A nanobody against a gammaproteobacterial ATP-binding protein

A site made mostly of loops, where acidic side chains and exposed backbone lie among a few aromatic rings, poses a mixed chemical problem. A binder must cover the rings while compensating any polar groups it takes out of water. The target here, an ATP-binding protein from Gammaproteobacteria, presented such a site to a nanobody. Every structure and binding effect described below was computed rather than measured.

Target sequence: MSQVLKLEIDSQLSNTTLVAMAVRGVCAMTTLSPVEINRLELCLVEIVNNAIEHAYENEAGHPVEVCINLDKTMMNISVSDWGQSIPDDVMQNKTEMVVDPEHPEAWLCSGRGLHIVNKLMDQVTYESNQDKNSFIMKKELRH

Starting nanobody: DVQLVESGGGLVQPGGSLRLSCAASESISGFNSLAWYRQGPGEQRELVAVIYNEHPINYADSVKGRFTISRDNAKNMVYLLMSNLRPEDTAVYYCNRIRRDPWGQGTQVTVSS

Predicted structure:
Amino acid sequence: MSQVLKLEIDSQLSNTTLVAMAVRGVCAMTTLSPVEINRLELCLVEIVNNAIEHAYENEAGHPVEVCINLDKTMMNISVSDWGQSIPDDVMQNKTEMVVDPEHPEAWLCSGRGLHIVNKLMDQVTYESNQDKNSFIMKKELRH
Amino acid sequence: DVQLVESGGGLVQPGGSLRLSCAASESISGFNSLAWYRQGPGEQRELVAVIYNEHPINYADSVKGRFTISRDNAKNMVYLLMSNLRPEDTAVYYCNRIRRDPWGQGTQVTVSS
């Protein structure tokens, strides 16, 4: 039996903390260690900020949807937006780029967060269907 | 390769009304979001209204209560009904998905006495 939580925030960077706190609460129900939870939160913030900064170009008034599916063996987290998709060549190039320190928003789009997420999660995929974009992260839960 | 073509602009007096139309070259029923933007002289393009399939319609504060966005999936049309127009509404209006290249030519709305 799976449990589902769906959260939605407006596309303002100041709202990312609300989602992060909610997801930490769900993680507390799992076997994840505090270190794993802290790192997952950081990656979630990176992915949510990517949706706001890349997909919506910091334009407020758009939804960012976070869906958590939790069962006994798996935690699935998806982050969805309806903005501009990430080009395939950017997704395939996971090499960290040198970024201008005066433009920290470019660090979020550089793929650095994706690299960390791939180390922490068992699977990370990106889907773009029609005009809905989703990052889907899966973590196997230990018994 | 969806083309969106704006029409319905024109010269109107303050307090007047216009309905803008946006015709799509193919079905829009699969689009989760459609929006109207506008760009005044020397300004950046700004979001005016966006209609989603599964979320509330969002309007810029400056147009709330005066403008209404709608879509007709059967006719592949998006509309912007503008009422109680003001001189600051003067702009080129564009129909698009959320900030997707390329943009159409737009349709000019001029509010002047």
């Amino acid at each position: 039996m799976s449990q589902v939580l769906k959260l939605e925030i407006d596309s303002q960077l100041s709202n990312t903390t609300l989602v992060a706190m909610a997801v930490r609460g769900v993680c507390a129900m799992t076997t994840l260690s505090p270190v794993e939870i802290n790192r997952l939160e950081l990656c979630l913030v990176e992915i949510v900020n990517n949706a706001i900064e890349h997909a919506y170009e910091n334009e407020a008034g758009h939804p960012v949807e976070v869906c958590i599916n939790l069962d006994k063996t798996m935690m699935n987290i998806s982050v969805s937006d309806w903005g501009q998709s990430i080009p395939d060549d950017v997704m395939q190039n996971k090499t960290e780029m040198v970024v201008d320190p005066e433009h920290p928003e470019a660090w979020l789009c550089s793929g650095r967060g994706l690299h960390i997420v791939n180390k922490l999660m068992d699977q990370v995929t990106y889907e773009s269907n029609q005009d809905k974009n989703s990052f889907i992260m899966k973590k196997e839960l230990r018994h | 390769d969806v083309q969106l073509v704006e029409s319905g602009g024109g010269l109107v007096q303050p307090g007047g009304s216009l309905r803008l139309s946006c015709a799509a070259s193919e079905s829009i029923s699969g689009f989760n979001s459609l929006a109207w933007y506008r760009q005044g002289p020397g300004e950046q393009r700004e979001l005016v209204a966006v209609i989603y399939n599964e979320h509330p319609i969002n309007y810029a504060d400056s147009v709330k209560g005066r403008f209404t966005i709608s879509r007709d999936n059967a006719k592949n049309m998006v509309y912007l009904l503008m009422s109680n127009l003001r001189p600051e509404d003067t702009a080129v209006y564009y129909c698009n998905r959320i900030r997707r290249d390329p943009w159409g030519q737009g349709t000019q709305v001029t509010v002047s006495s």

Numbering runs sequentially along each chain and follows no antibody scheme. At the outset, all three binding loops (CDR1 to CDR3) touched the target, and the nanobody's framework residues Y37 and L47 met target E59.

1. Swapping S to H at position 33 weakened predicted affinity. In CDR1, S33 had only grazed target W82 and D131, and with histidine the nanobody could not be placed reliably. The ring may have needed more room than was available. The starting design remained the current lead.

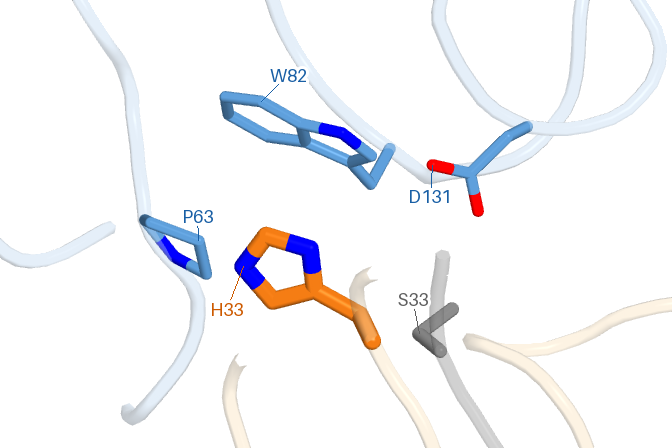
S to H at position 33 with target P63, W82 and D131, showing the old side chain in gray, the new one in orange and target residues in blue. Dashes in these pictures mark polar contacts in a single prediction; the text follows the consensus of the predictions, so the two can differ.

2. Versus the current lead, the variant with S to Y at position 33 was predicted to be the weaker binder. Serine's light touch on target W82 and D131 again gave way to an uncertain placement, suggesting that this position suited a small residue.

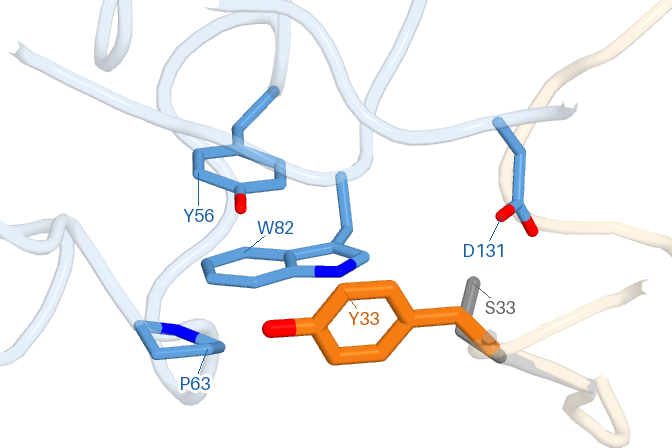
S to Y at position 33, overlaid on the earlier pose, with target Y56, P63, W82 and D131.

3. With I to P at position 57, computed binding was far stronger, and this variant became the current lead. Neither residue at this CDR2 position kept contact with the target. Elsewhere, binder N32 and S33 gained hydrogen bonds to the backbone of target G83 and W82, respectively, and binder V50 settled against target H62. Binder R99 lost its salt bridge to target E57, and binder R100 its hydrogen bond to the target G83 backbone. Proline restricts backbone rotation, so it may have helped by shaping CDR2.

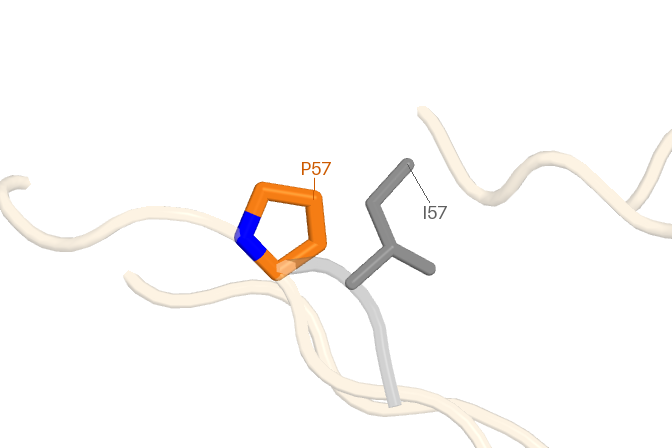
I to P at position 57, with no target residue near enough to draw.

4. The swap of N to D at position 58 sharply reduced predicted affinity. In CDR2, N58 had hydrogen-bonded to the backbone of target G61. Aspartate made no lasting contact, the nanobody shifted, and binder R99 left target E57. Replacing an amide with a carboxylate removes a hydrogen-bond donor and adds negative charge, and either could have been costly at this acidic site.

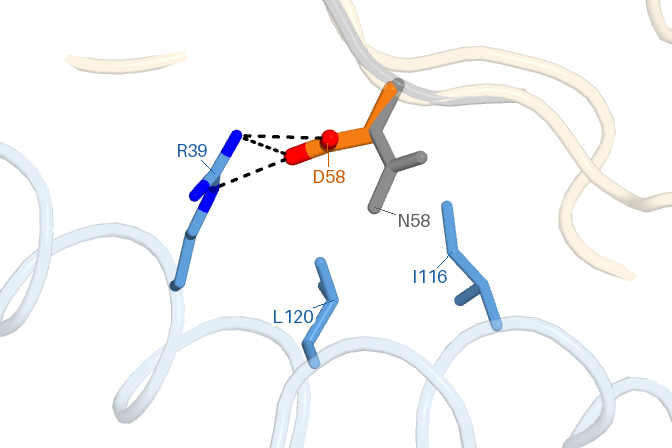
N to D at position 58, with the earlier binder overlaid on the variant's pose, beside target R39, I116 and L120.

5. Against the current lead, N to K at position 32 gave a much weaker predicted binder. This CDR1 asparagine had rested on target W82 and hydrogen-bonded to target N133 and the target G83 backbone. Losing those bonds may have mattered in this sequence background, but no dependable model of the complex emerged to show what lysine did.

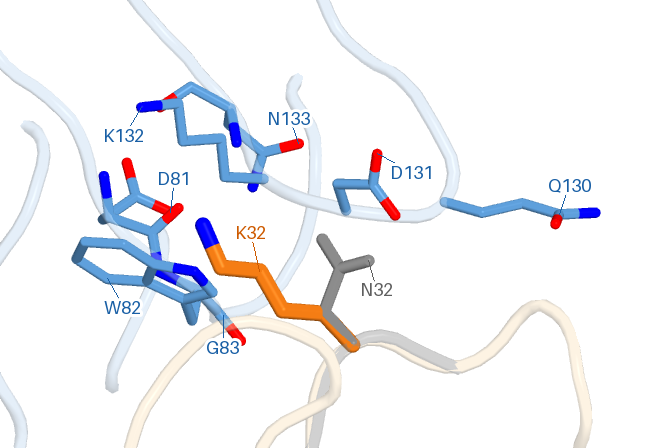
N to K at position 32, overlaid on the earlier pose, with target residues including W82, G83 and N133.

6. For Y to S at position 52, modelled binding fell far below that of the current lead. The CDR2 tyrosine had hydrogen-bonded to target H62 while lying against target P63 and W82, and without it the binding position was uncertain. Serine kept a hydroxyl but presumably lacked the reach and surface of the ring.

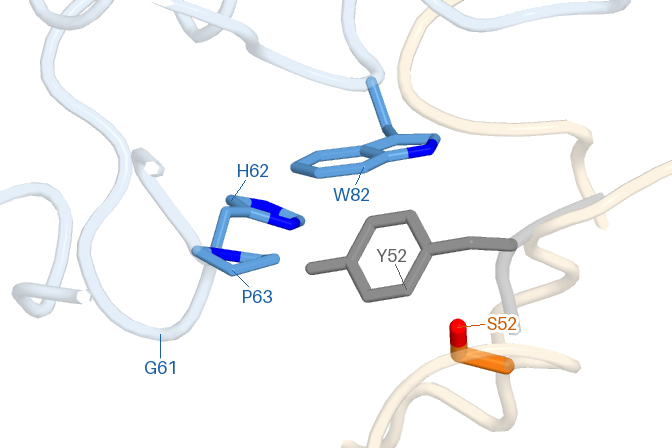
Y to S at position 52 with target G61, H62, P63 and W82.

7. Swapping G to A at position 30 left predicted affinity about as it was. Both residues merely brushed target Q130 from CDR1, so the added methyl group apparently had little to engage. The current lead kept glycine.

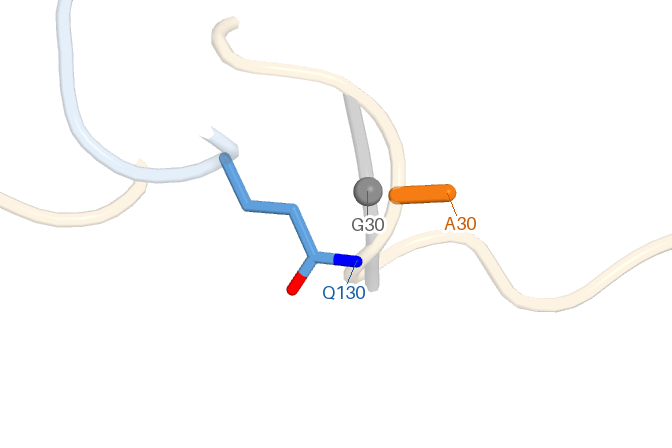
G to A at position 30 with target Q130.

8. Compared with the current lead, the variant with R to Y at position 99 was expected to bind more weakly. In CDR3, R99 had lain against target E57 and E59, forming a salt bridge with the latter. Tyrosine kept only the contact with target E57, although binder N32 gained contacts with target D131, and binder H55 with target E8. A bulky, rigid ring may have been a poor neighbour for two carboxylates.

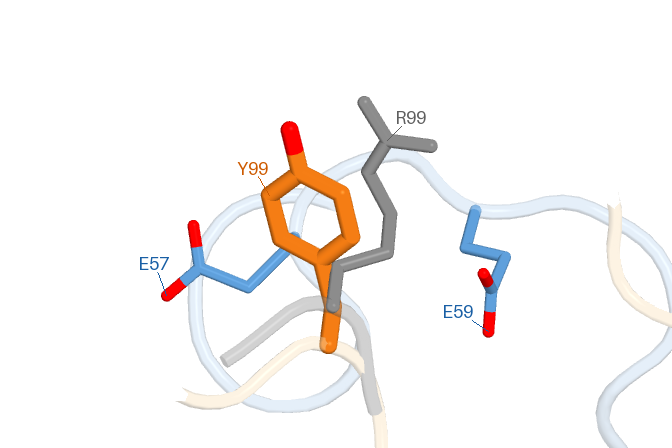
R to Y at position 99 with target E57 and E59.

9. With Y to T at position 52, computed binding was far weaker than that of the current lead. No trustworthy arrangement replaced tyrosine's contacts with target H62, P63 and W82. Like serine, threonine seemed too short to stand in for a ring tipped with a hydroxyl.

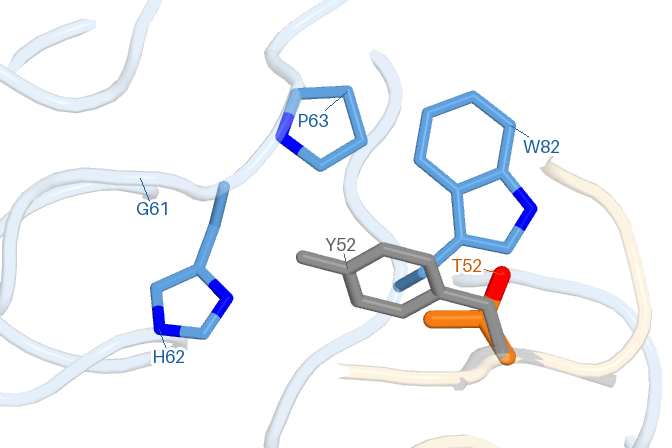
Y to T at position 52, overlaid on the earlier pose, with target G61, H62, P63 and W82.

10. The swap of E to G at position 54 improved predicted affinity and joined P57 in the current lead. The CDR2 glutamate had pressed against target D131, bringing two negative charges together, whereas glycine only skimmed target W82. Neighbouring binder N53 gained a backbone hydrogen bond to target W82 and contacts with target Q130 and D131. Relief of repulsion was a plausible cause, perhaps aided by glycine's flexibility.

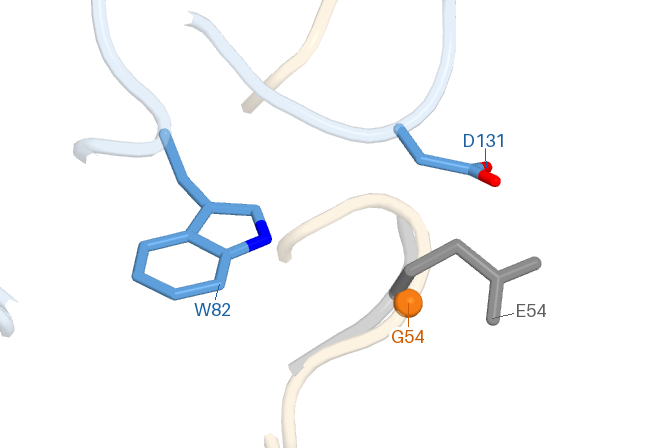
E to G at position 54 with target W82 and D131.

11. Versus the current lead, R to G at position 100 produced a far weaker predicted binder. In CDR3, R100 had leaned on and hydrogen-bonded to target Q84, while glycine held no persistent contact. Binder I98 and R99 also lost touch with target E59, the arginine turning to target H54 and Y56 instead. The swap thus appeared to disturb the loop as well as remove a contact.

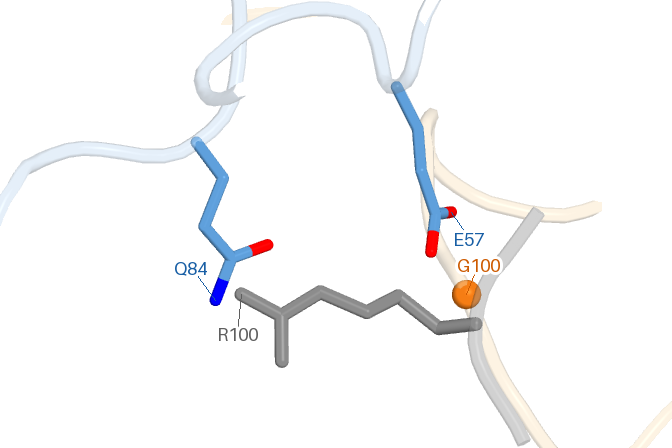
R to G at position 100 with target E57 and Q84.

12. For I to N at position 98, modelled binding was much weaker than that of the current lead. This CDR3 isoleucine had nestled against target Y56, E59 and H62, and the variant found no convincing placement. A polar amide probably covered the two target rings less well than a branched hydrocarbon did.

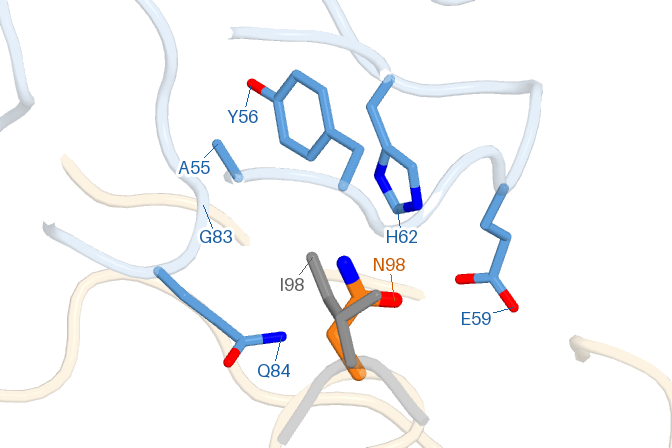
I to N at position 98, overlaid on the earlier pose, with target residues including Y56, E59 and H62.

13. Swapping R to S at position 99 left predicted affinity essentially unchanged, and arginine was retained. Serine gave up the salt bridge to target E59 and scarcely reached that residue or target E57. Meanwhile, the backbone hydrogen bond to target W82 passed from binder N53 to G54, binder N53 left target D131, and binder H55 gained packing against target E8. The salt bridge therefore seemed dispensable in this lead, hinting that tyrosine's earlier penalty involved more than lost charge.

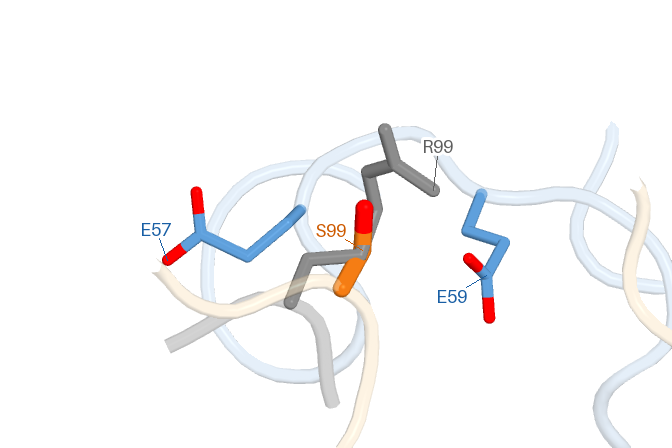
R to S at position 99 with target E57 and E59.

14. Against the current lead, the variant with Y to K at position 52 was predicted to bind far more weakly. Tyrosine had hydrogen-bonded to target H62 and the target G61 backbone while covering target P63 and W82. With lysine, the complex was poorly defined. Length and positive charge were apparently no substitute for a flat ring.

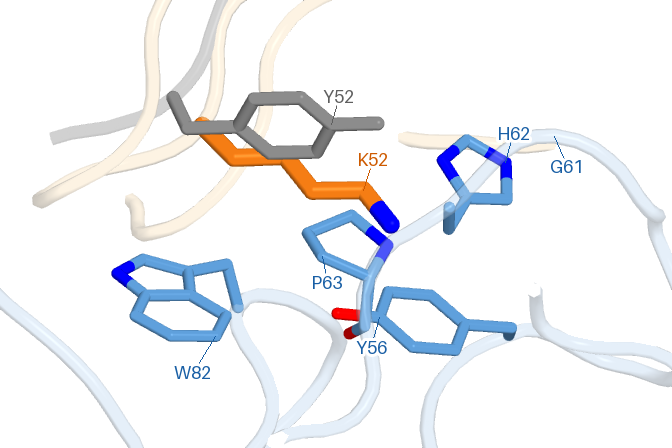
Y to K at position 52, overlaid on the earlier pose, with target Y56, G61, H62, P63 and W82.

15. With F to L at position 31, computed binding was on par with that of the current lead, which kept phenylalanine. F31 had only grazed target Q130 and leucine made no regular contact, consistent with a peripheral role for this CDR1 position.

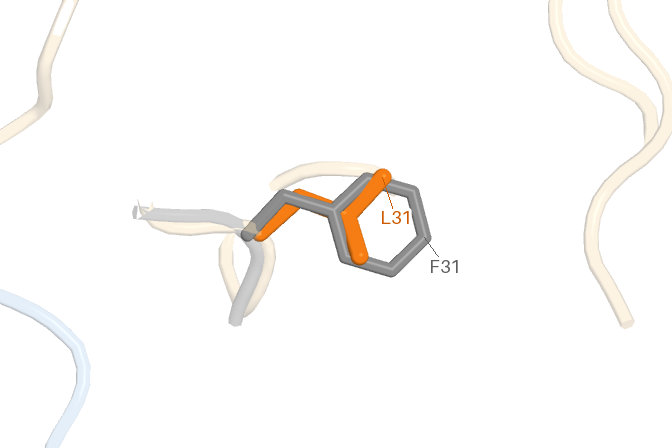
F to L at position 31, with no target residue near enough to draw.

16. The swap of N to K at position 32, now made alongside G54, improved predicted affinity and was carried forward. Lysine gave up asparagine's hydrogen bonds to target G83 and N133 but formed others to target S128 and the backbone of target N129. It still lay against target W82 and K132 and also spread over target Q130, D131 and N133. Binder N53 lost its packing against target Q130, and binder I98 against target E59. Only position 54 distinguished this variant from variant 5, so the effect of lysine depended on that residue. Binder E54 may have diverted the lysine or obstructed its approach, although the contacts did not establish either explanation.

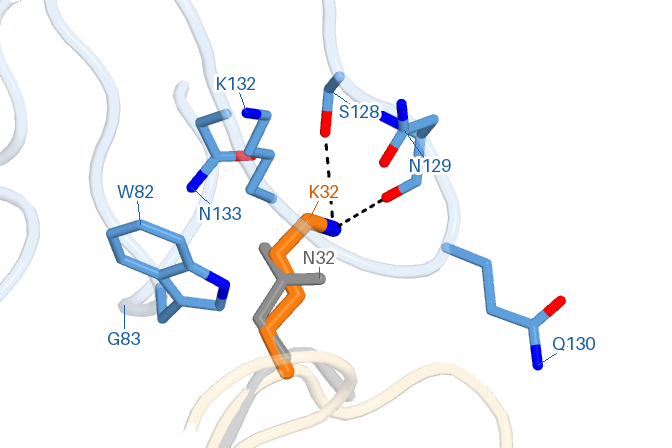
N to K at position 32 with target residues including W82, S128, N129 and N133.

The best design overall was variant 16, which combined I to P at position 57, E to G at position 54 and N to K at position 32. It was predicted to bind far more strongly than the starting nanobody, and its interface was modelled with confidence.

Final nanobody: DVQLVESGGGLVQPGGSLRLSCAASESISGFKSLAWYRQGPGEQRELVAVIYNGHPPNYADSVKGRFTISRDNAKNMVYLLMSNLRPEDTAVYYCNRIRRDPWGQGTQVTVSS

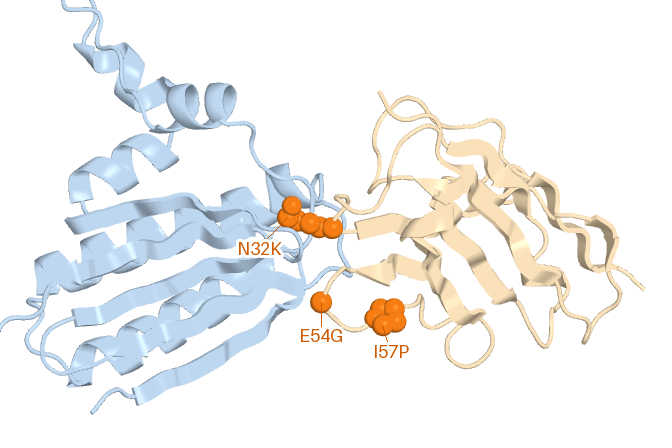
The whole final complex, with the target in pale blue, the binder in pale orange and side chains that differ from the start as orange spheres.

The predictions favored a binder that covered the target's rings and surrounded them with hydrogen bonds. The covering came from an aromatic Y52 against target H62, P63 and W82, and a hydrophobic I98 against target Y56 and H62. Among the binder's polar contacts, the predictions preferred an amide at position 58 for the target G61 backbone and arginine at position 100 for target Q84. Binder Y37, L47, V50, N53 and H55 also lined the interface but were never varied.

In CDR2, the predictions favored proline at position 57 and glycine at position 54, and lysine at CDR1 position 32 helped only once that glycine was present. They tolerated modest swaps at binder positions 30 and 31, and serine at 99. They disfavored acidic side chains at 54 and 58, bulky rings at 33 and 99, a polar amide at 98, glycine at 100, and every tested replacement of the tyrosine at 52.